# A helical minibinder against ribosome-binding factor A

The target, ribosome-binding factor A from Chlamydiota: MQRKRIKRLNSLLKEVLADVVMKEVKDPRLAPLVTVTNVNISNDLHHAKVYVSIIGNDKEKRETLEALESGAGFIAISASKKVTMRYFPALIFKLDTTVEEQMKVDSLIEKIHREDEKRQTDNHS

The starting binder, 84 residues long: GYAAMLAASRARFAEIEAIDAPRRFDDAFFPLYDAVEDAIYELEDVIEESGGGSPEDRRLYREFEALKARMEEAGHEAKRRWAQ

This is the structural model for those sequences.
Amino acid sequence: MQRKRIKRLNSLLKEVLADVVMKEVKDPRLAPLVTVTNVNISNDLHHAKVYVSIIGNDKEKRETLEALESGAGFIAISASKKVTMRYFPALIFKLDTTVEEQMKVDSLIEKIHREDEKRQTDNHS
Amino acid sequence: GYAAMLAASRARFAEIEAIDAPRRFDDAFFPLYDAVEDAIYELEDVIEESGGGSPEDRRLYREFEALKARMEEAGHEAKRRWAQ
């Protein structure tokens, strides 16, 4: 039951934090496209790692993370009003590079497929 | 069974709503809230594993969900009440 509760808390927090970041964080350093991709609450429920994907250059990503970190207390208070938890975890924001890594893999796969098509054409000719 | 658990949970929630001390409210409220959530998760498993569950299972699921929603409203109201 504890593992199921942790898993469901992570899903709930992902949804609620995405909403708070999108609608309630007004810091001009935020990039226009910030996505909460994963939440990982600690077993003692005192901390939650919040993974965000940021579309932008390195400077925009750094500035967005700085904005989220400086607003972490506000974000936590706002999110706590939308959930039924006795104690709300402290938030730790992390950059999620998985989207960029997947795009690199997809690009490599497309190149491989193009090369395979070229080889199959040469074999038939 | 779950029908008996639902009835007991409703009765306990009514008692909790009468608590006017923040710490006493929280001490009673959150264990019940967690138990109601656990019942919902167990009923979800029953319904999924049985290909939709019995009409009774689906009815109990909906009633526990409604109780959970009422508890969430009460918890938010209690928080607002004692914050100011």

The site is strongly basic and has two parts. One is the target's N-terminus, with Met1 and the helical Lys4, Arg5 and Arg8. The other runs from a helix carrying Ser80, Lys81 and Lys82 into a loop of Val83, Thr84, Met85 and Arg86. The binder's second helix spans both parts, while its third lies against the second part.

Every structure and binding outcome here is a computational prediction, with no experimental measurement behind it. Each trial mutates the parent sequence, meaning the best design so far, and mutations are carried forward only where stated.

## The Thr84 loop and the N-terminal helix

The first trial puts leucine in place of the binder's Glu72, a third-helix residue that just grazes the target's Thr84. The predicted verdict is strongly detrimental. The variant has no reliable docked position, so its contacts cannot be read. Losing an acid near so basic a surface may be the cost.

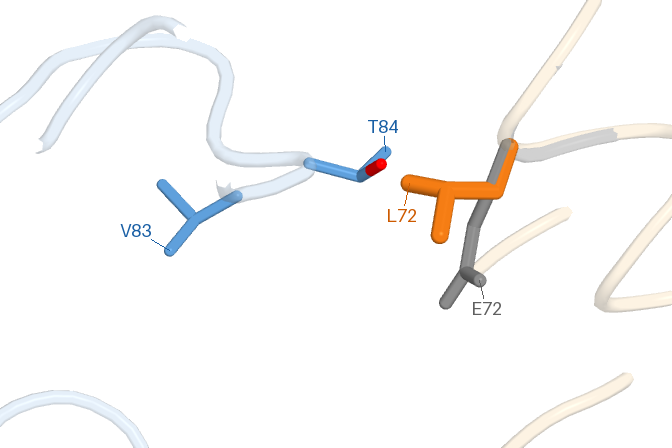
Leucine replacing Glu72 near target Val83 and Thr84, overlaid on the parent's pose, with the old side chain gray, the new one orange and target residues blue. These views use one predicted model apiece and draw its polar contacts as dashes; some don't hold up in repeat predictions, and the text doesn't count them.

On the binder's second helix, glutamate goes in place of Asp38, which rests against the target's Met1 and forms a salt bridge with Arg5. Built into the parent sequence, the mutation preserves predicted binding. Glu38 keeps the Met1 contact but loses the bridge, while binder Tyr41 gains target Lys4 and binder His76 gains target Val83. That particular bridge seems dispensable, at least while the charge remains.

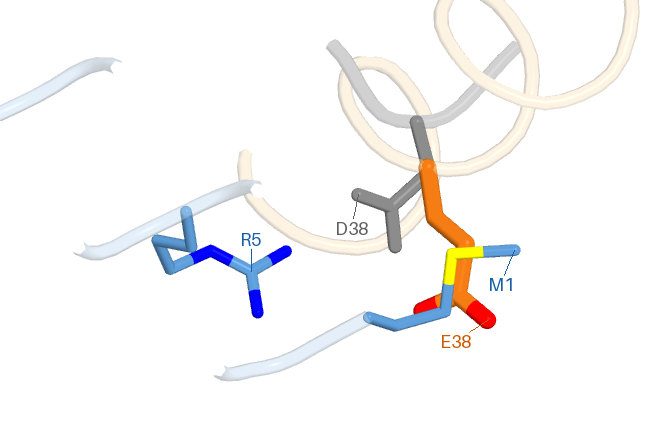
Glutamate replacing Asp38, with target Met1 and Arg5.

The next trial pairs tyrosine in place of Asp34, which lies against the target's Arg5, with tryptophan in place of Tyr41, which lies against Arg8. Next to the parent sequence, this variant is predicted to bind worse. Tyr34 still meets Arg5 and adds a hydrogen bond from its backbone, while Trp41 leaves Arg8 for Met1, Lys4 and Arg5. The binder's Lys68 also comes close to Arg8. That repulsion or the lost acid could outweigh the new packing, but neither mutation can be blamed individually.

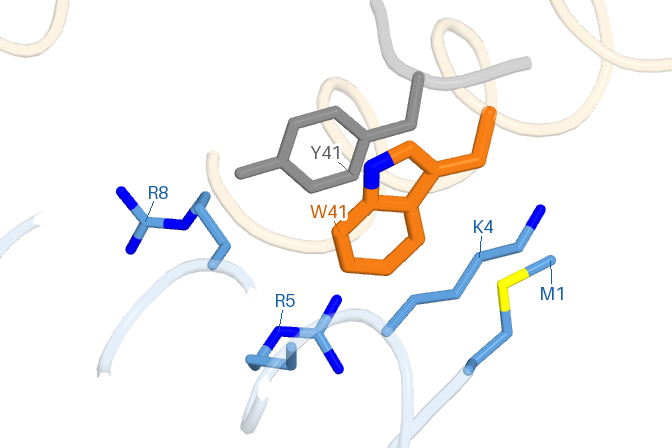
Tryptophan replacing Tyr41, with target Met1, Lys4, Arg5 and Arg8.

Back on the third helix, phenylalanine goes in place of Glu72 and its glancing contact with target Thr84. With this change, the modelled binder holds the target more loosely. The ring settles against target Lys82 and Val83, but binder Asp38 loses its bridge to Arg5, and binder Lys79 its hydrogen bond to the Ser80 backbone. As with leucine, a hydrophobic side chain appears to be a poor exchange for the acid.

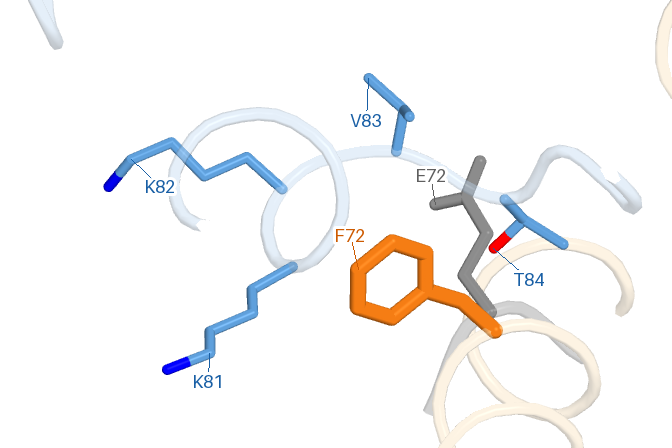
Phenylalanine replacing Glu72, with target Lys81, Lys82, Val83 and Thr84.

## Near Arg86 and along the third helix

Tryptophan is tried in place of the binder's Asp26, which only brushes the target's Arg86. The variant is expected to bind about as strongly as the parent sequence. Trp26 makes no more of Arg86 than the aspartate does, suggesting a position at the margin of the interface.

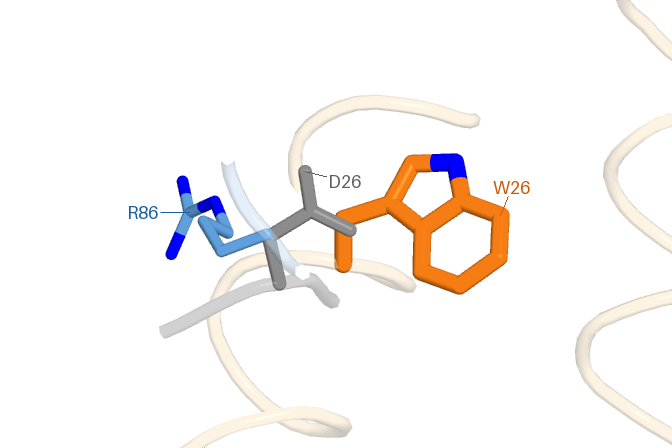
Tryptophan replacing Asp26, with target Arg86.

Another trial puts tyrosine in place of the same lightly touching Asp26. In the prediction, the binder engages the target much as before. Tyr26 does lie against Arg86, as aromatic rings often do with arginine, but binder Lys68 again approaches target Arg8. With neither ring changing the outcome, position 26 seems to contribute little.

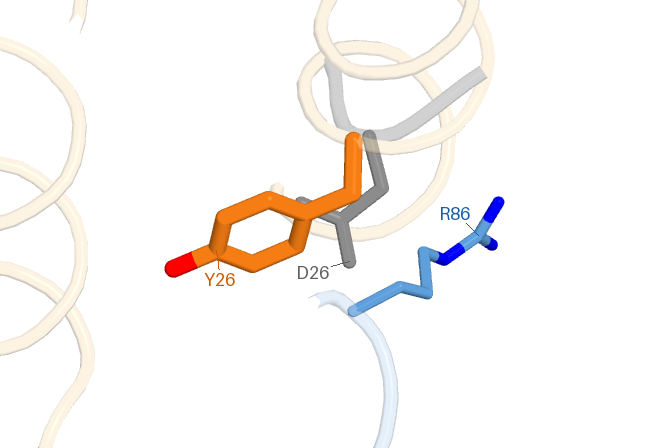
Tyrosine replacing Asp26, with target Arg86.

Valine goes in place of Ala74, a third-helix residue with no persistent target contact. The computed effect is inconsequential. Val74 does not reach the target either, and the extra packing that appears at binder Tyr41 and His76 brings no evident benefit.

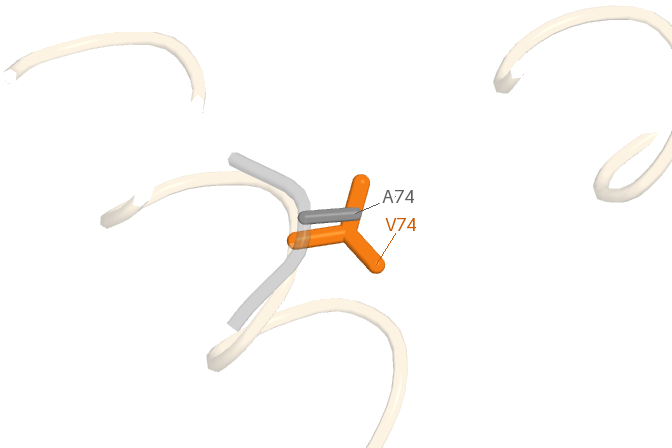
Valine replacing Ala74, with no target residue close enough to be drawn.

## The second helix against the target

Serine is tried in place of the binder's Phe30, whose ring lies across the target's Thr84, Met85 and Arg86. Introduced into the parent sequence, the mutation greatly loosens predicted binding, and no dependable complex emerges. A small polar side chain presumably cannot replace the broad surface that the ring offers this loop.

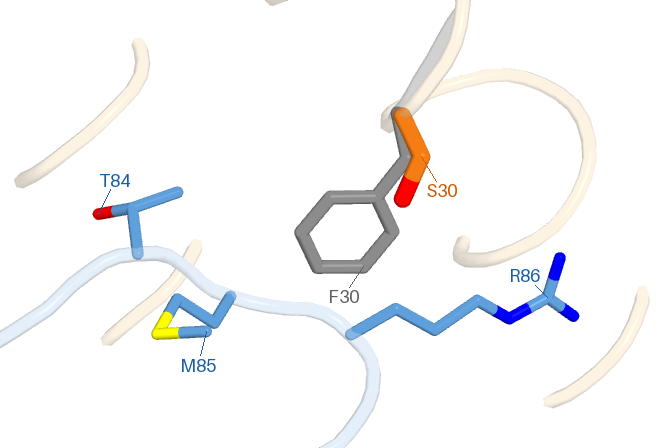
Serine replacing Phe30, overlaid on the parent's pose, with target Thr84, Met85 and Arg86.

The following trial combines tyrosine in place of that same Phe30 with glutamine in place of Tyr33, which presses on target Thr84. Compared with the parent sequence, the variant is predicted to bind worse, and its placement is uncertain. Both mutations make the cover over the loop more polar, which may be the trouble, though their effects cannot be separated.

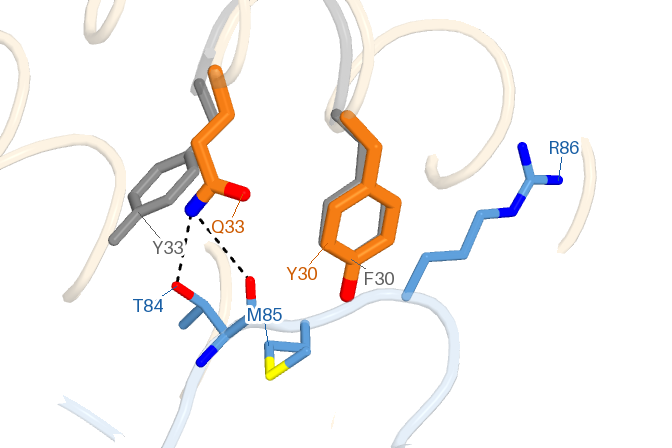
Tyrosine replacing Phe30 and glutamine replacing Tyr33, with target Thr84, Met85 and Arg86.

The same two loop contacts are changed again, with leucine in place of Phe30 and tryptophan in place of Tyr33. Carrying this pair, the binder is expected to hold the target far more loosely. Again there is no trustworthy pose. Both replacements are hydrophobic, so shape probably matters too, although either could be responsible.

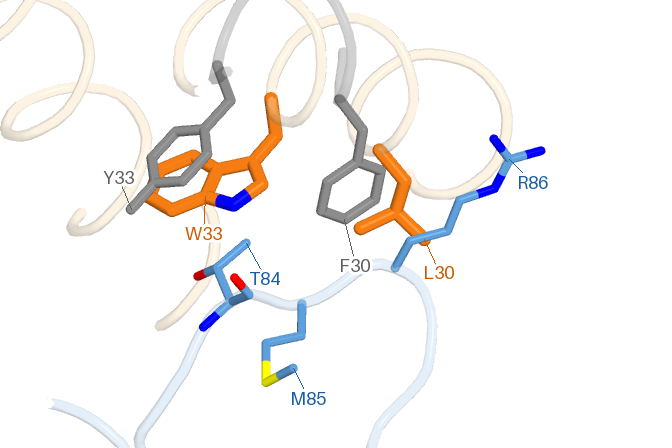
Leucine replacing Phe30 and tryptophan replacing Tyr33, with target Thr84, Met85 and Arg86.

Now tryptophan goes in place of both Asp27, which forms a salt bridge with target Arg86, and Tyr41, which rests on target Arg8. The variant is predicted to bind much less strongly and finds no settled position. Losing the bridge is a plausible cause, but Trp41 also appears in the earlier weakened pair and has not been tested alone.

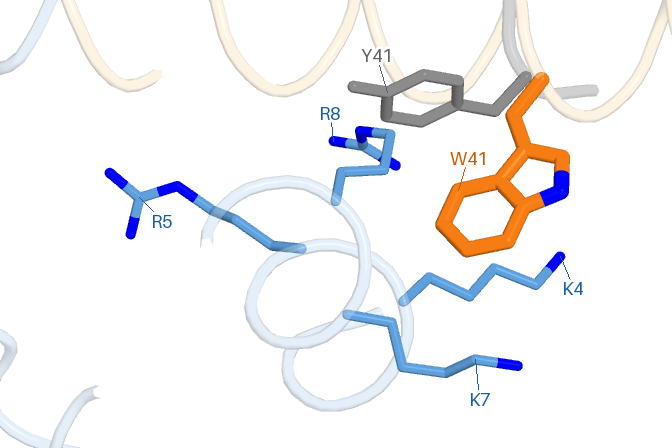
Tryptophan replacing Tyr41, with target Lys4, Arg5, Lys7 and Arg8.

A single mutation puts tryptophan in place of Phe29, another binder ring against target Thr84. The modelled binder now engages the target far less readily. With no credible pose to inspect, one can only infer that the larger indole fits poorly among the rings around the threonine.

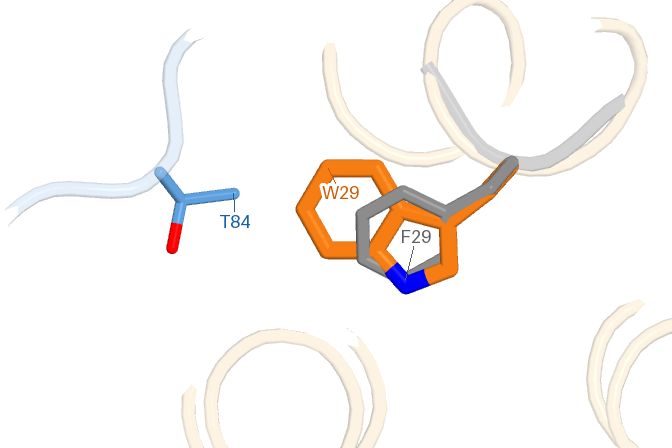
Tryptophan replacing Phe29, overlaid on the parent's pose, with target Thr84.

## Around Arg8, Thr84 and Val83

Arginine is tried in place of the binder's Glu72, at the fringe of target Thr84. The prediction rates this detrimental, and the docking is uncertain. Leucine, phenylalanine and arginine all remove the negative charge and all fare worse, which suggests that the acid helps against this basic site despite its scant direct contact.

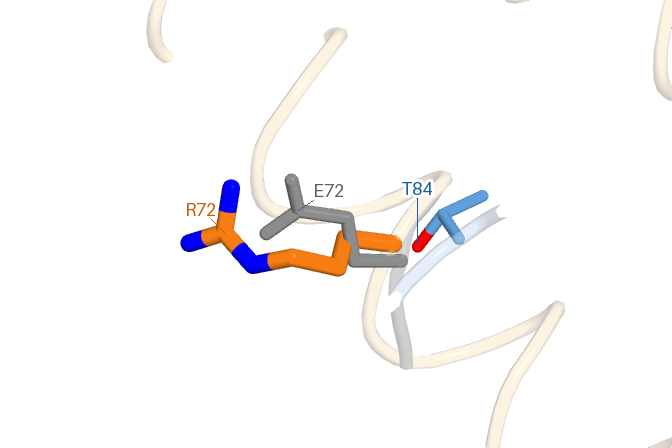
Arginine replacing Glu72, with target Thr84.

The next trial puts phenylalanine in place of both Tyr33, which contacts target Thr84, and Lys68, which has no steady partner. Engineered into the parent sequence, the pair tightens predicted binding, and both mutations are carried forward. Phe33 keeps the Thr84 contact, while Phe68 lies against target Arg8. Binder Tyr41 shifts from Arg8 to Lys4, and binder Glu37 now packs against Arg5 and forms a salt bridge with Arg8. Exchanging a positive charge for a ring beside an arginine makes chemical sense, as does a less polar neighbor for the threonine's methyl group, but the credit belongs to the pair.

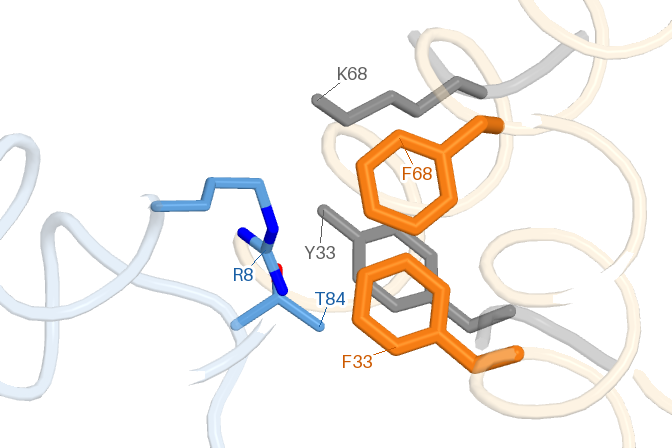
Phenylalanine replacing both Tyr33 and Lys68, with target Arg8 and Thr84.

Serine goes in place of Gly75, on the binder's third helix, which scarcely reaches target Thr84. Next to the updated parent sequence, the variant is predicted to bind better, and it becomes the parent. Ser75 packs against Thr84, and binder Lys79 gains a hydrogen bond to the target's Val83 backbone. In exchange, binder Glu72 and His76 give up contacts with Thr84, and His76 its bond to the Lys82 backbone. Serine probably fills a small gap, and may also steady the helix relative to glycine.

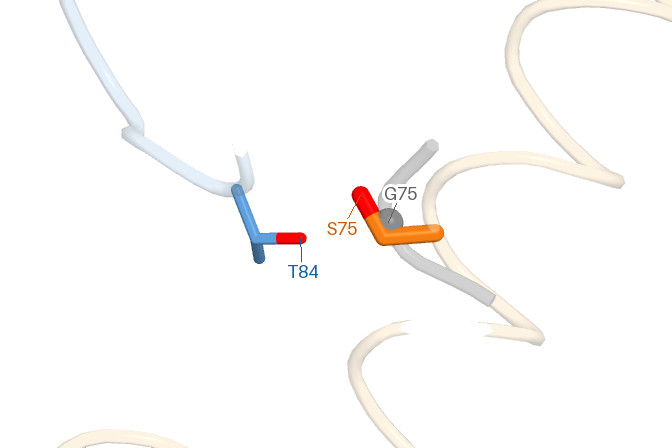
Serine replacing Gly75, with target Thr84.

Glutamine is then tried in place of the new Ser75, which sits against target Thr84. With this mutation, the binder is expected to hold more loosely, so serine stays. Gln75 still touches Thr84, and binder His76 gains hydrogen bonds to Thr84 and the Val83 backbone, but Lys79 loses its bond to Val83. The space seems to suit a short side chain, with a longer one rearranging its neighbors.

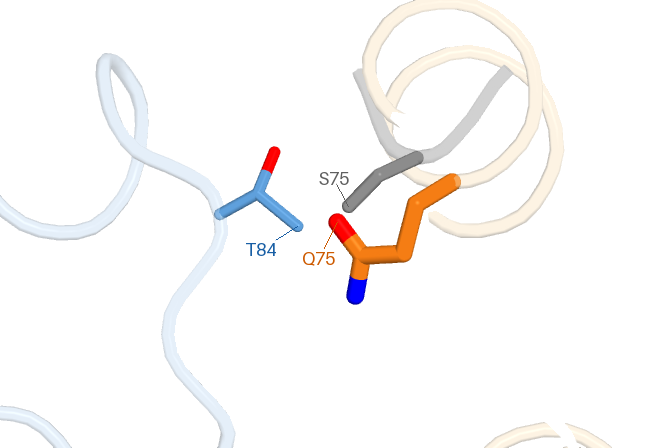
Glutamine replacing Ser75, with target Thr84.

One position along, leucine goes in place of His76, which in the parent sequence rests on target Lys82. The variant is predicted to bind more strongly and is kept. Leu76 packs against both Lys82 and Val83, plausibly because an aliphatic side chain suits the valine and the lysine's hydrocarbon stem. Binder Ser75 now hydrogen bonds to Thr84, and Glu72 regains its backbone bond there while forming a salt bridge with Arg8. Binder Asp34 and Glu37 lose some packing against the target's N-terminal helix.

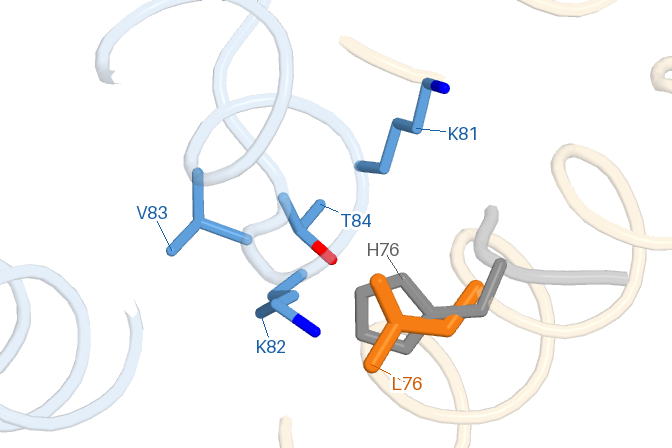
Leucine replacing His76, with target Lys81, Lys82, Val83 and Thr84.

## What the site asks of a binder

The best design carries Phe33, Phe68, Ser75 and Leu76. Its predicted binding is far better than that of the starting sequence, and its interface is modelled with confidence.

Its sequence: GYAAMLAASRARFAEIEAIDAPRRFDDAFFPLFDAVEDAIYELEDVIEESGGGSPEDRRLYREFEALFARMEEASLEAKRRWAQ

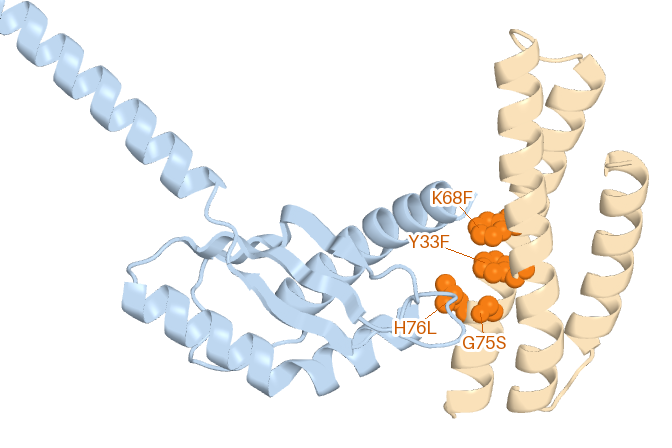
The whole final complex, with the target pale blue, the binder pale orange and side chains that differ from the start as orange spheres.

The predictions favor a close, mostly nonpolar fit around the target's Thr84, with phenylalanines at binder positions 29, 30 and 33, and Phe30 extending across Met85 and Arg86. Opposite them, the third helix does best with a small serine at 75, a leucine at 76 against target Lys82 and Val83, and Lys79 bonding to the backbone of Ser80 and Val83.

Around that core, the models favor acids and rings facing the target's positive charges. Binder Asp27 pairs with Arg86, Glu37 and Asp38 with Arg5, Glu37 and Glu72 with Arg8, and Glu44 and Asp45 with Lys4. Binder Phe68 rests on Arg8, and Tyr41 on Met1, Lys4 and Arg5. Several of these contacts are never tested individually, so their importance is inferred from the model.

The predictions argue against enlarging Phe29, shrinking Phe30 to serine, lengthening Ser75 or removing the acid at 72. They also suggest, less directly, avoiding tryptophan at 41 and positive charge beside target Arg8. The substitutions tried at 26, 38 and 74 change little, and fresh contacts alone are a poor guide, since several variants gain them with no predicted benefit.